The target is the ribonuclease P protein component from Erysipelotrichia.

Target sequence: MKKELRVKTNEEFQKIITCGKCKTSHSFVMCYYPTEKERDRIGISVGKKIGNAVIRNKVKRQVRMMVQQSCNFKTGYDYIFIVRTNYLKFDYQKNKNDLSRLYNSVYNR

Starting nanobody, numbered sequentially along the chain: EVQLVESGGGVVQPGGSLRLSCVASRIDYILSRVAWYRQTPGNQRDWLATITEDDKLYYADSVKGRFTVSRDNAKNTVYLQMNSLRPEDTALYYCRDVLENYWGQGTLVTVSS

Co-folded model of the target and the binder:
């Protein structure tokens, strides 16, 4: 995922998660907020409750891959995917399907 | 399976103060990133303030300087201190665990002569 497609600042992150609309799945909380930019941006949050640094980095890499495979970047929103502790109960493919279903619920594609 | 529980609401005169508390329904659930909202009938919930897991603070412009969010880690409790209350602050106040999207049922604040 290119750097320009990432939510970069703490202020941008805060705005999306507090003022945006949020939907919850078994493995994710997805928050989204309208963007005026040409391309959507996507942020990924993996909190300390998920595990140690090794686990959190692995999960972050997995979710980045899911996003690259599942998301189009021309929907008119910026997104934050917050990983829930339930993520660890499922394998990669089940979590990817969960992310894809959640993302597509905003745009029926 | 986790709900948040707000407390400390009540009736207060204009210019008065109240402190709201937010705890989790389960003792073993540690609050980390907590946001406060309020809602009047027929309107969406309005974001007011957030305390992050790193104790960074964010406030909506409408409450800056009057409201303060804080945390007591020993009690696993997040507070919203509301000062200089006005009639327009009358609302149902909610806390939210942002990272899991858990909400409370709300505590009513009424600012009235």
């Amino acid at each position: 995922m290119k750097k320009e497609l990432r939510v970069k600042t703490n202020e941008e992150f805060q705005k999306i998660i507090t003022c945006g609309k949020c939907k919850t799945s078994h493995s994710f909380v997805m928050c989204y907020y309208p963007t005026e930019k040409e391309r959507d941006r996507i942020g990924i949050s993996v909190g300390k409750k998920i595990g140690n640094a090794v686990i959190r980095n692995k999960v972050k890499r997995q979710v980045r891959m899911m996003v690259q495979q599942s998301c189009n970047f021309k929907t008119g929103y910026d997104y934050i995917f917050i990983v829930r502790t339930n993520y660890l109960k499922f394998d990669y493919q089940k979590n990817k399907n969960d992310l894809s279903r959640l993302y597509n619920s905003v745009y029926n594609r | 399976e986790v709900q948040l529980v707000e407390s400390g609401g009540g009736v207060v005169q204009p210019g008065g103060s109240l402190r709201l508390s937010c705890v989790a329904s389960r003792i073993d659930y540690i609050l980390s990133r907590v946001a406060w909202y309020r809602q009047t009938p027929g309107n969406q919930r309005d974001w007011l303030a957030t305390i992050t897991e790193d104790d960074k603070l964010y406030y909506a412009d409408s409450v800056k300087g009057r409201f303060t969010v804080s945390r007591d880690n020993a009690k696993n409790t997040v507070y919203l201190q509301m000062n200089s209350l006005r009639p327009e602050d009358t609302a149902l106040y909610y806390c939210r665990d942002v990272l899991e999207n858990y909400w409370g049922q709300g505590t009513l604040v009424t600012v009235s002569s």

All structures and outcomes here are computed predictions, and none has been confirmed by experiment.

With the starting nanobody as the parent sequence, what does p.Asp54Gln/p.Asp97Tyr/p.Glu100Ile do?

Result: Predicted affinity falls sharply, and the variant has no reliable binding pose. In the parent, Asp54 in CDR2 and Asp97 in CDR3 only graze target Lys48 and Lys49, respectively, while CDR3 Glu100 forms a salt bridge with target Arg84. Removing three negative charges beside positive residues may be the cause, but the mutations cannot be judged separately.

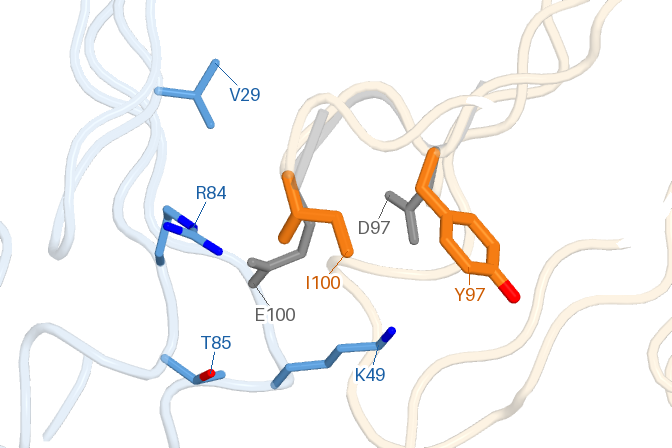
The p.Glu100Ile and p.Asp97Tyr mutations, overlaid on the parent's pose near target Val29, Lys49, Arg84 and Thr85, with old side chains gray, new ones orange and target residues blue. Only one of the repeated predictions is pictured each time, with dashes for its possible hydrogen bonds; a bond that most other predictions lack is treated as absent in the text.

How does p.Tyr102His in CDR3 compare with the parent?

Result: There is a large predicted loss, with no dependable model of the complex. Tyr102 has only a marginal contact with target Arg84, too little to explain the effect.

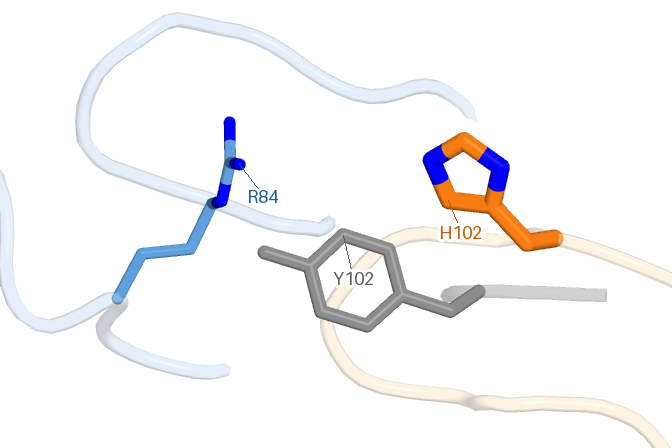
The p.Tyr102His mutation beside target Arg84.

What follows from p.Glu100Trp in CDR3?

Result: Computed binding goes down steeply, leaving no convincing pose. Glu100 both lies against target Arg84, a loop residue, and pairs with its charge. Tryptophan offers a broad packing surface but cannot form a salt bridge, which suggests that charge, modest size or both matter here.

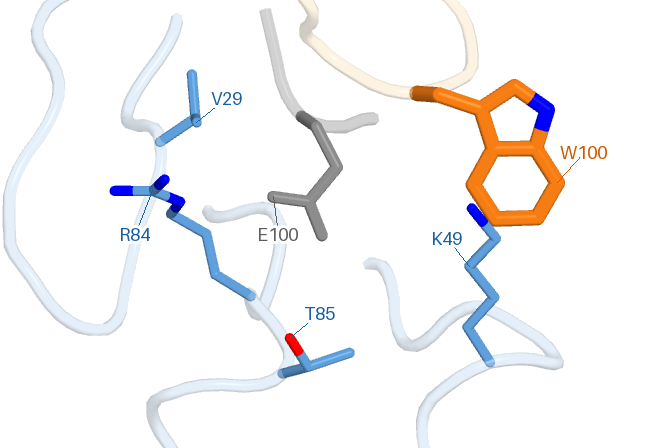
The p.Glu100Trp mutation with target Val29, Lys49, Arg84 and Thr85.

What is the effect of p.Asp54Gly in CDR2?

Result: The mutation is predicted to impair binding. Asp54 brushes target Lys48, whereas glycine keeps no consistent contact with the target. Even a loosely placed polar group may be useful near this lysine, and glycine may also make the loop more flexible.

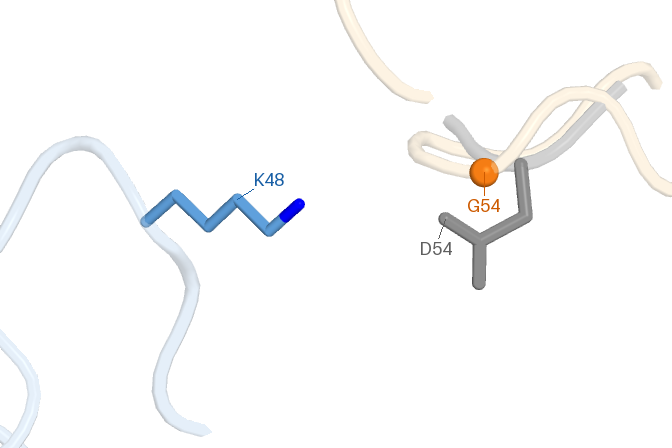
The p.Asp54Gly mutation near target Lys48.

How does p.Arg96Lys in CDR3 fare?

Result: It underperforms badly in silico and cannot be placed on the target with confidence. Arg96 hydrogen-bonds to the backbone of Ile17 in a target helix. Lysine keeps the positive charge, so the reach and geometry of arginine's flat guanidinium group probably count.

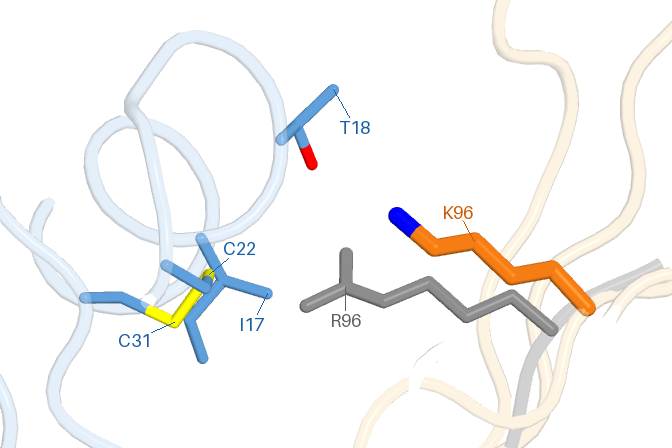
The p.Arg96Lys mutation among target Ile17, Thr18, Cys22 and Cys31.

What happens with p.Ser32Asn/p.Asp54Leu/p.Arg96Ser?

Result: The predicted loss is large, and no reliable pose emerges. CDR1 Ser32 and CDR2 Asp54 make only glancing contacts in the parent, with target Lys49 and Lys48, respectively. Serine at binder position 96 is probably too short to reproduce arginine's bond to the target Ile17 backbone, although any of the three mutations could contribute.

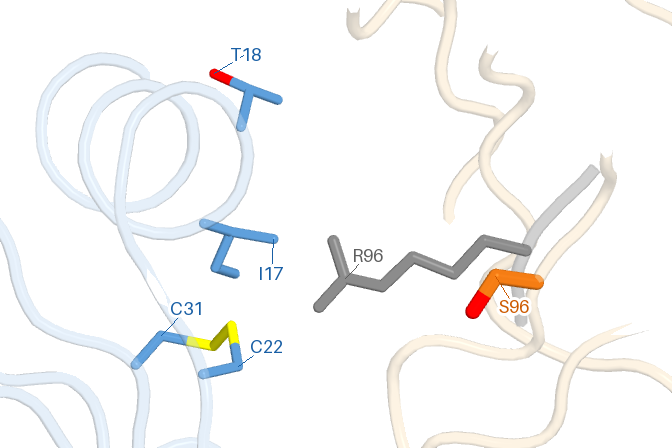
The p.Arg96Ser mutation with target Ile17, Thr18, Cys22 and Cys31.

Where does p.Tyr58Thr in CDR2 leave the design?

Result: Predicted affinity falls a long way, and the binding pose becomes uncertain. Tyr58 hydrogen-bonds to target Asn10 and rests against target Gln14, both helical residues. Threonine retains a hydroxyl but lacks the ring, and so probably cannot cover the same surface.

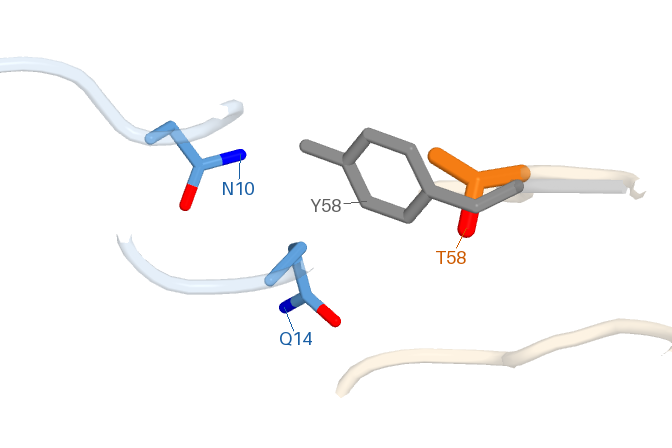
The p.Tyr58Thr mutation facing target Asn10 and Gln14.

What does p.Asp54Thr do in CDR2?

Result: It is predicted to impair binding severely, with no trustworthy pose. The faint contact between Asp54 and target Lys48 does not account for so large an effect. Threonine branches close to the backbone, which might disturb the loop's shape.

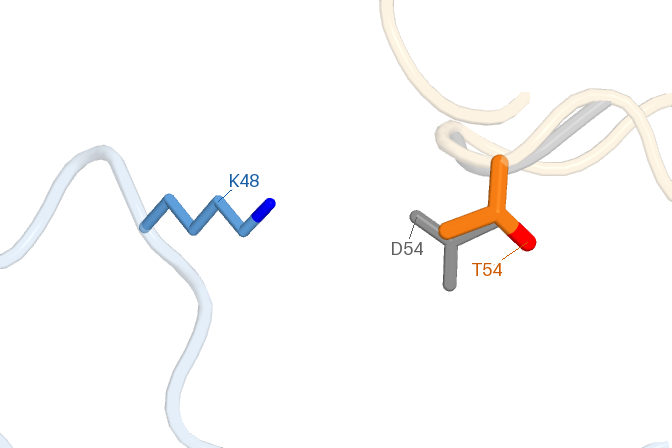
The p.Asp54Thr mutation, overlaid on the parent's pose near target Lys48.

How does the design respond to p.Ile30Gly in CDR1?

Result: Predicted affinity rises, and this variant becomes the parent sequence. Binder residue 30 makes a backbone hydrogen bond with target Lys49 both before and after, so that bond does not need the isoleucine side chain. The unchanged contact leaves the gain unexplained, though glycine may let the loop settle more comfortably.

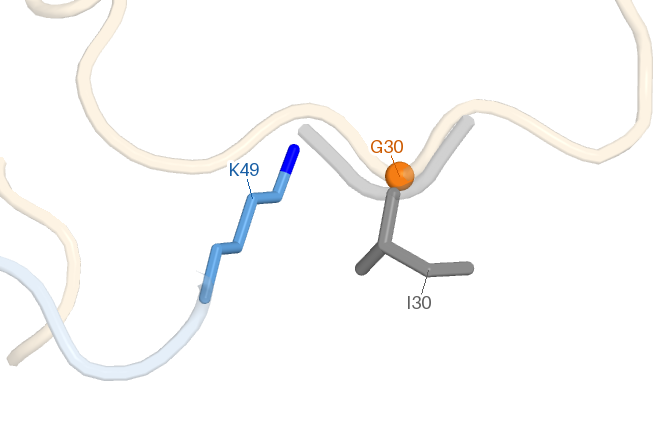
The p.Ile30Gly mutation beside target Lys49.

What comes of p.Tyr58Trp in CDR2?

Result: Computed binding is essentially unchanged, and the parent keeps Tyr58. Tryptophan gives up the hydrogen bond to target Asn10, but still lies against target Gln14 and also reaches target Glu11. Set beside the threonine variant, this suggests that a large aromatic surface matters more than that particular bond.

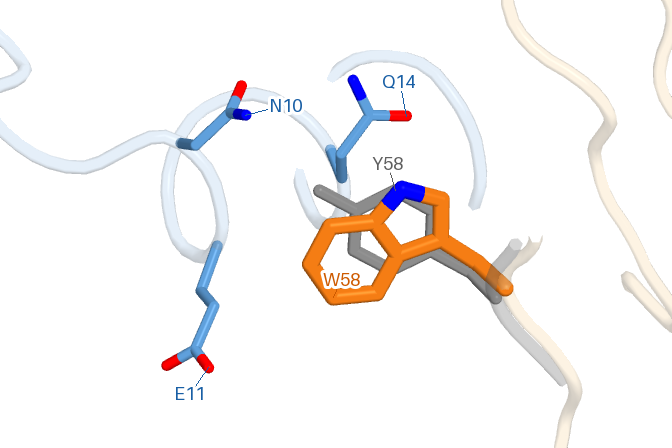
The p.Tyr58Trp mutation with target Asn10, Glu11 and Gln14.

How does p.Tyr29Asn in CDR1 compare with the parent?

Result: It underperforms in silico. Tyr29 hydrogen-bonded to target Lys49 in the starting design, but only skims it in the present parent, as does asparagine. Elsewhere, binder Glu100 loses its packing against target Arg84, so the cost may come indirectly from a shift in how the nanobody sits.

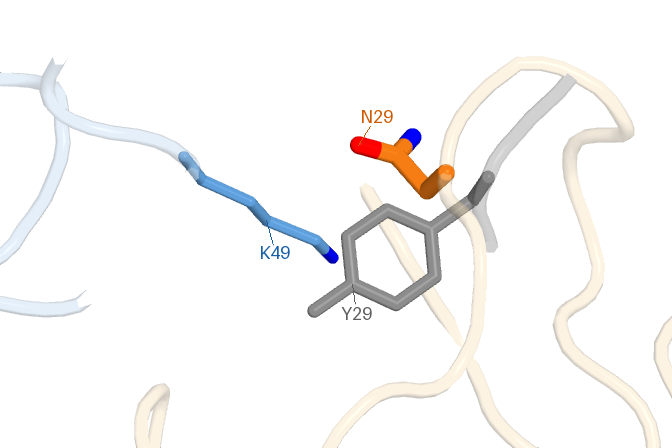
The p.Tyr29Asn mutation near target Lys49.

What is the outcome of p.Thr50Pro in CDR2?

Result: Computed binding goes down sharply, and the complex cannot be modelled reliably. Thr50 hydrogen-bonds to target Gln14. Proline cannot make that side-chain bond, but it also restricts the backbone and removes an amide hydrogen, so local distortion is a plausible cause.

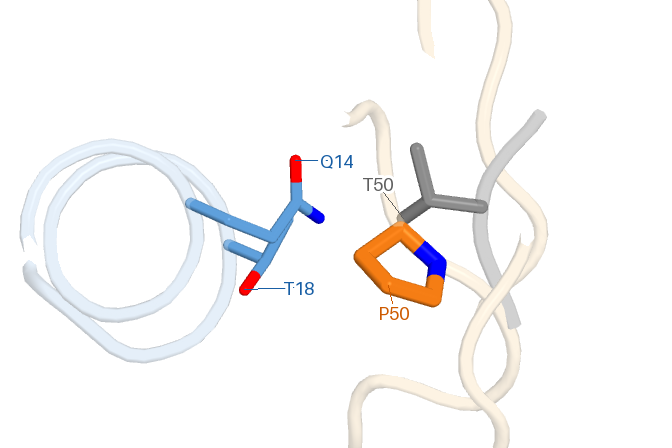
The p.Thr50Pro mutation, overlaid on the parent's pose near target Gln14 and Thr18.

What does p.Leu99Val in CDR3 do?

Result: There is a predicted loss, even though binder Asp54 gains a salt bridge with target Lys48. Leucine and valine both contact Ile82 on a target strand. The shorter valine may fill the space over this hydrophobic residue less well.

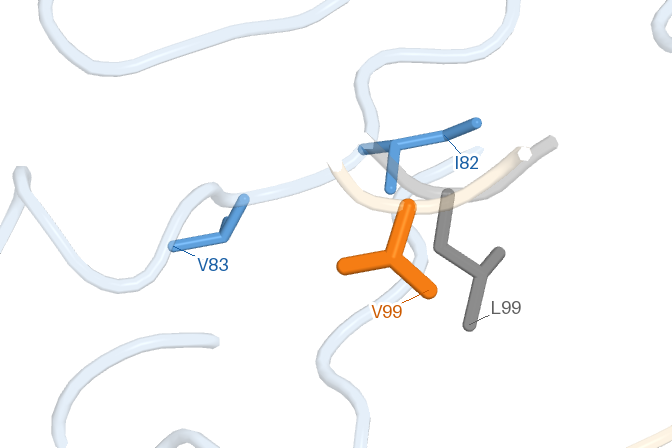
The p.Leu99Val mutation with target Ile82 and Val83.

How does p.Lys56Met/p.Glu100Asn/p.Tyr102Phe fare?

Result: Predicted affinity falls steeply, with no credible pose. CDR2 Lys56 and CDR3 Tyr102 sit at the fringe, by target Asn10 and Arg84, respectively. Glu100 does more: it packs and forms a salt bridge with target Arg84, and hydrogen-bonds to the target Thr85 backbone. Short, neutral asparagine is a likely culprit, but is not isolated here, and position 102 has also proved sensitive.

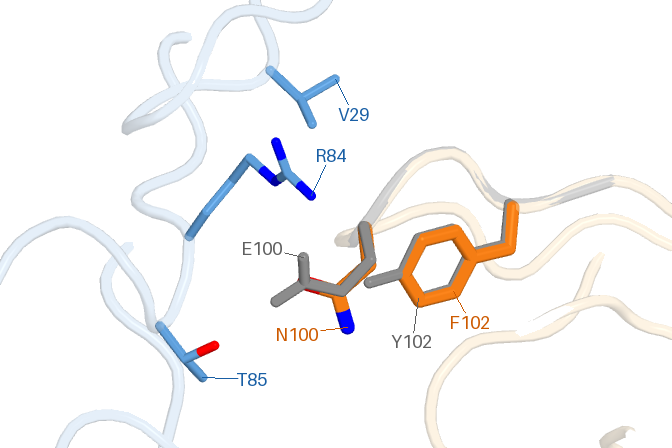
The p.Glu100Asn and p.Tyr102Phe mutations, overlaid on the parent's pose near target Val29, Arg84 and Thr85.

What follows from p.Thr50Tyr in CDR2?

Result: The predicted gain is large, and this variant becomes the parent sequence. Threonine's hydrogen bond to target Gln14 gives way to packing against both Gln14 and Thr18, one helical turn apart. Covering this helix face with a ring appears more valuable than the single bond, so the proline variant probably suffered from more than losing it.

Other contacts shift too. Binder Trp47 now lies against target Gln14, and binder Ser32 against target Lys49. Binder Arg33 moves its hydrogen bond from target Gln14 to Ser45, while binder Leu99 comes away from target Ile82.

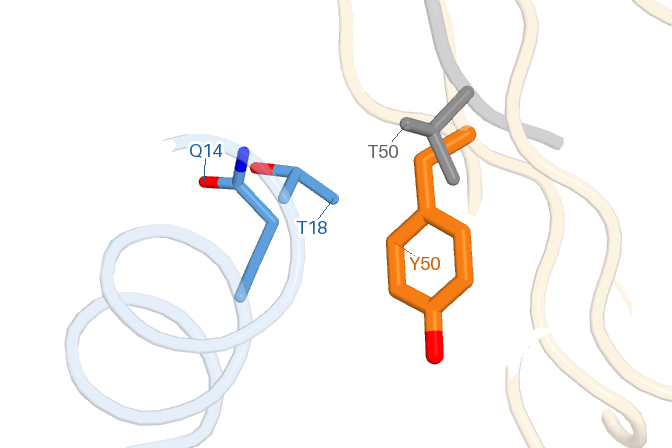
The p.Thr50Tyr mutation with target Gln14 and Thr18.

What is the effect of p.Arg33Glu/p.Val98Pro/p.Leu99Phe?

Result: The variant outperforms the parent in silico, and all three mutations are carried forward. In CDR3, Phe99 lies against target Gly47 and Ile82, where leucine had been resting on target Lys49. Pro98 keeps valine's contact with target Ile17 and may stiffen the loop. In CDR1, Glu33 has no lasting contact in place of arginine's bond to target Ser45, and Ser32 loses its packing on target Lys49. A larger hydrophobic group at 99 would fit the earlier loss with valine, but no single mutation can be credited.

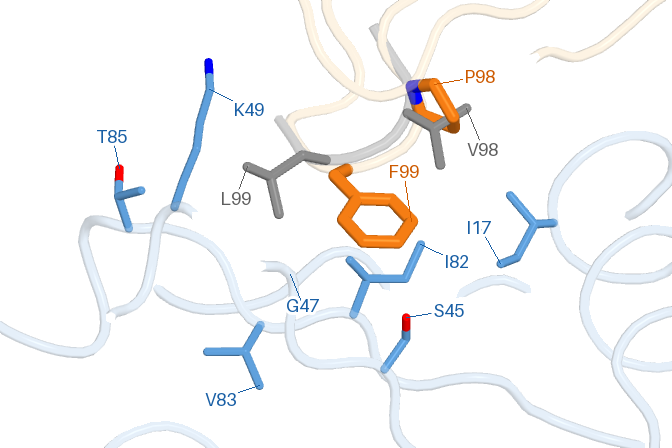
The p.Leu99Phe and p.Val98Pro mutations among target Ile17, Ser45, Gly47, Lys49, Ile82, Val83 and Thr85.

How does p.Asp54Asn in CDR2 compare with the parent?

Result: Predicted affinity holds about level, and the parent keeps Asp54. The salt bridge that aspartate now makes with target Lys48 becomes a hydrogen bond. Charge therefore seems dispensable in this parent. The glycine and threonine results, obtained in the starting design, are consistent with a preference for the shape that aspartate and asparagine share.

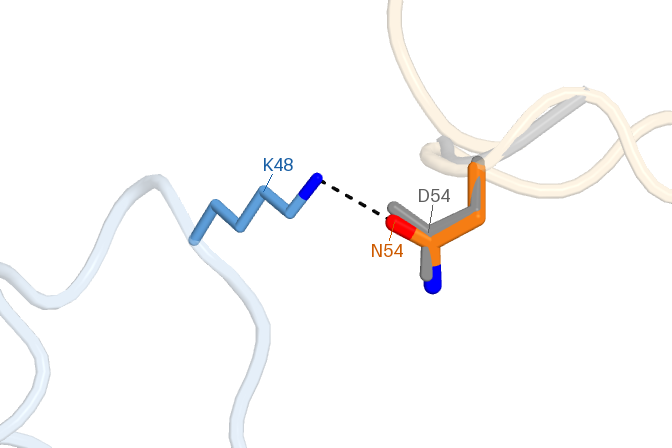
The p.Asp54Asn mutation beside target Lys48.

The best design overall carries p.Ile30Gly/p.Arg33Glu/p.Thr50Tyr/p.Val98Pro/p.Leu99Phe. It far outperforms the starting nanobody in silico, and its interface is predicted with confidence.

Final sequence: EVQLVESGGGVVQPGGSLRLSCVASRIDYGLSEVAWYRQTPGNQRDWLAYITEDDKLYYADSVKGRFTVSRDNAKNTVYLQMNSLRPEDTALYYCRDPFENYWGQGTLVTVSS

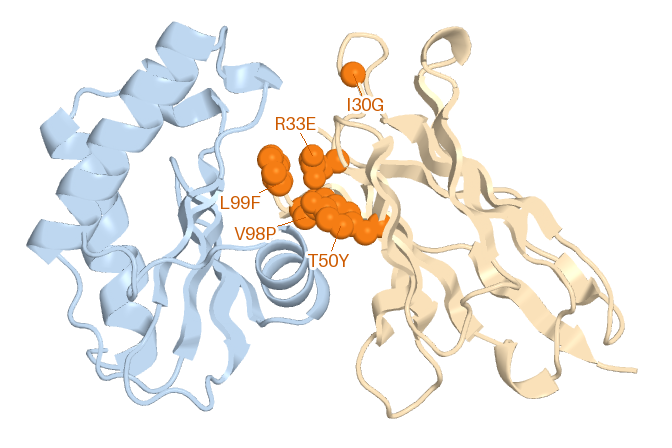
The final complex, with the target pale blue, the binder pale orange and side chains that differ from the start shown as orange spheres.

For this target, the predictions favor aromatic cover over the helix bearing Gln14 and Thr18. The binder supplies it with Tyr50, a large ring at 58, and framework Trp47 and Tyr37, the last also hydrogen-bonding to the target Thr18 backbone. In CDR3, they favor Arg96 for its bond to the target Ile17 backbone and Glu100 for target Arg84 and Thr85. Between these, Pro98 sits on target Ile17 and the bulky Phe99 on target Gly47 and Ile82, a pairing supported only together with Glu33. Binder Asn101, never varied, contacts target Thr24 and Val29.

Around the target's two lysines, the models favor polar partners: binder Tyr29 and the Gly30 backbone bond to Lys49, while binder Glu53 and either aspartate or asparagine at 54 engage Lys48. The binder substitutions they disfavor are lysine at 96, tryptophan at 100, proline at 50, glycine or threonine at 54, and the smaller Asn29, Thr58 and Val99. His102 also fares poorly in the models, a reminder that a residue with little target contact is not necessarily free to change.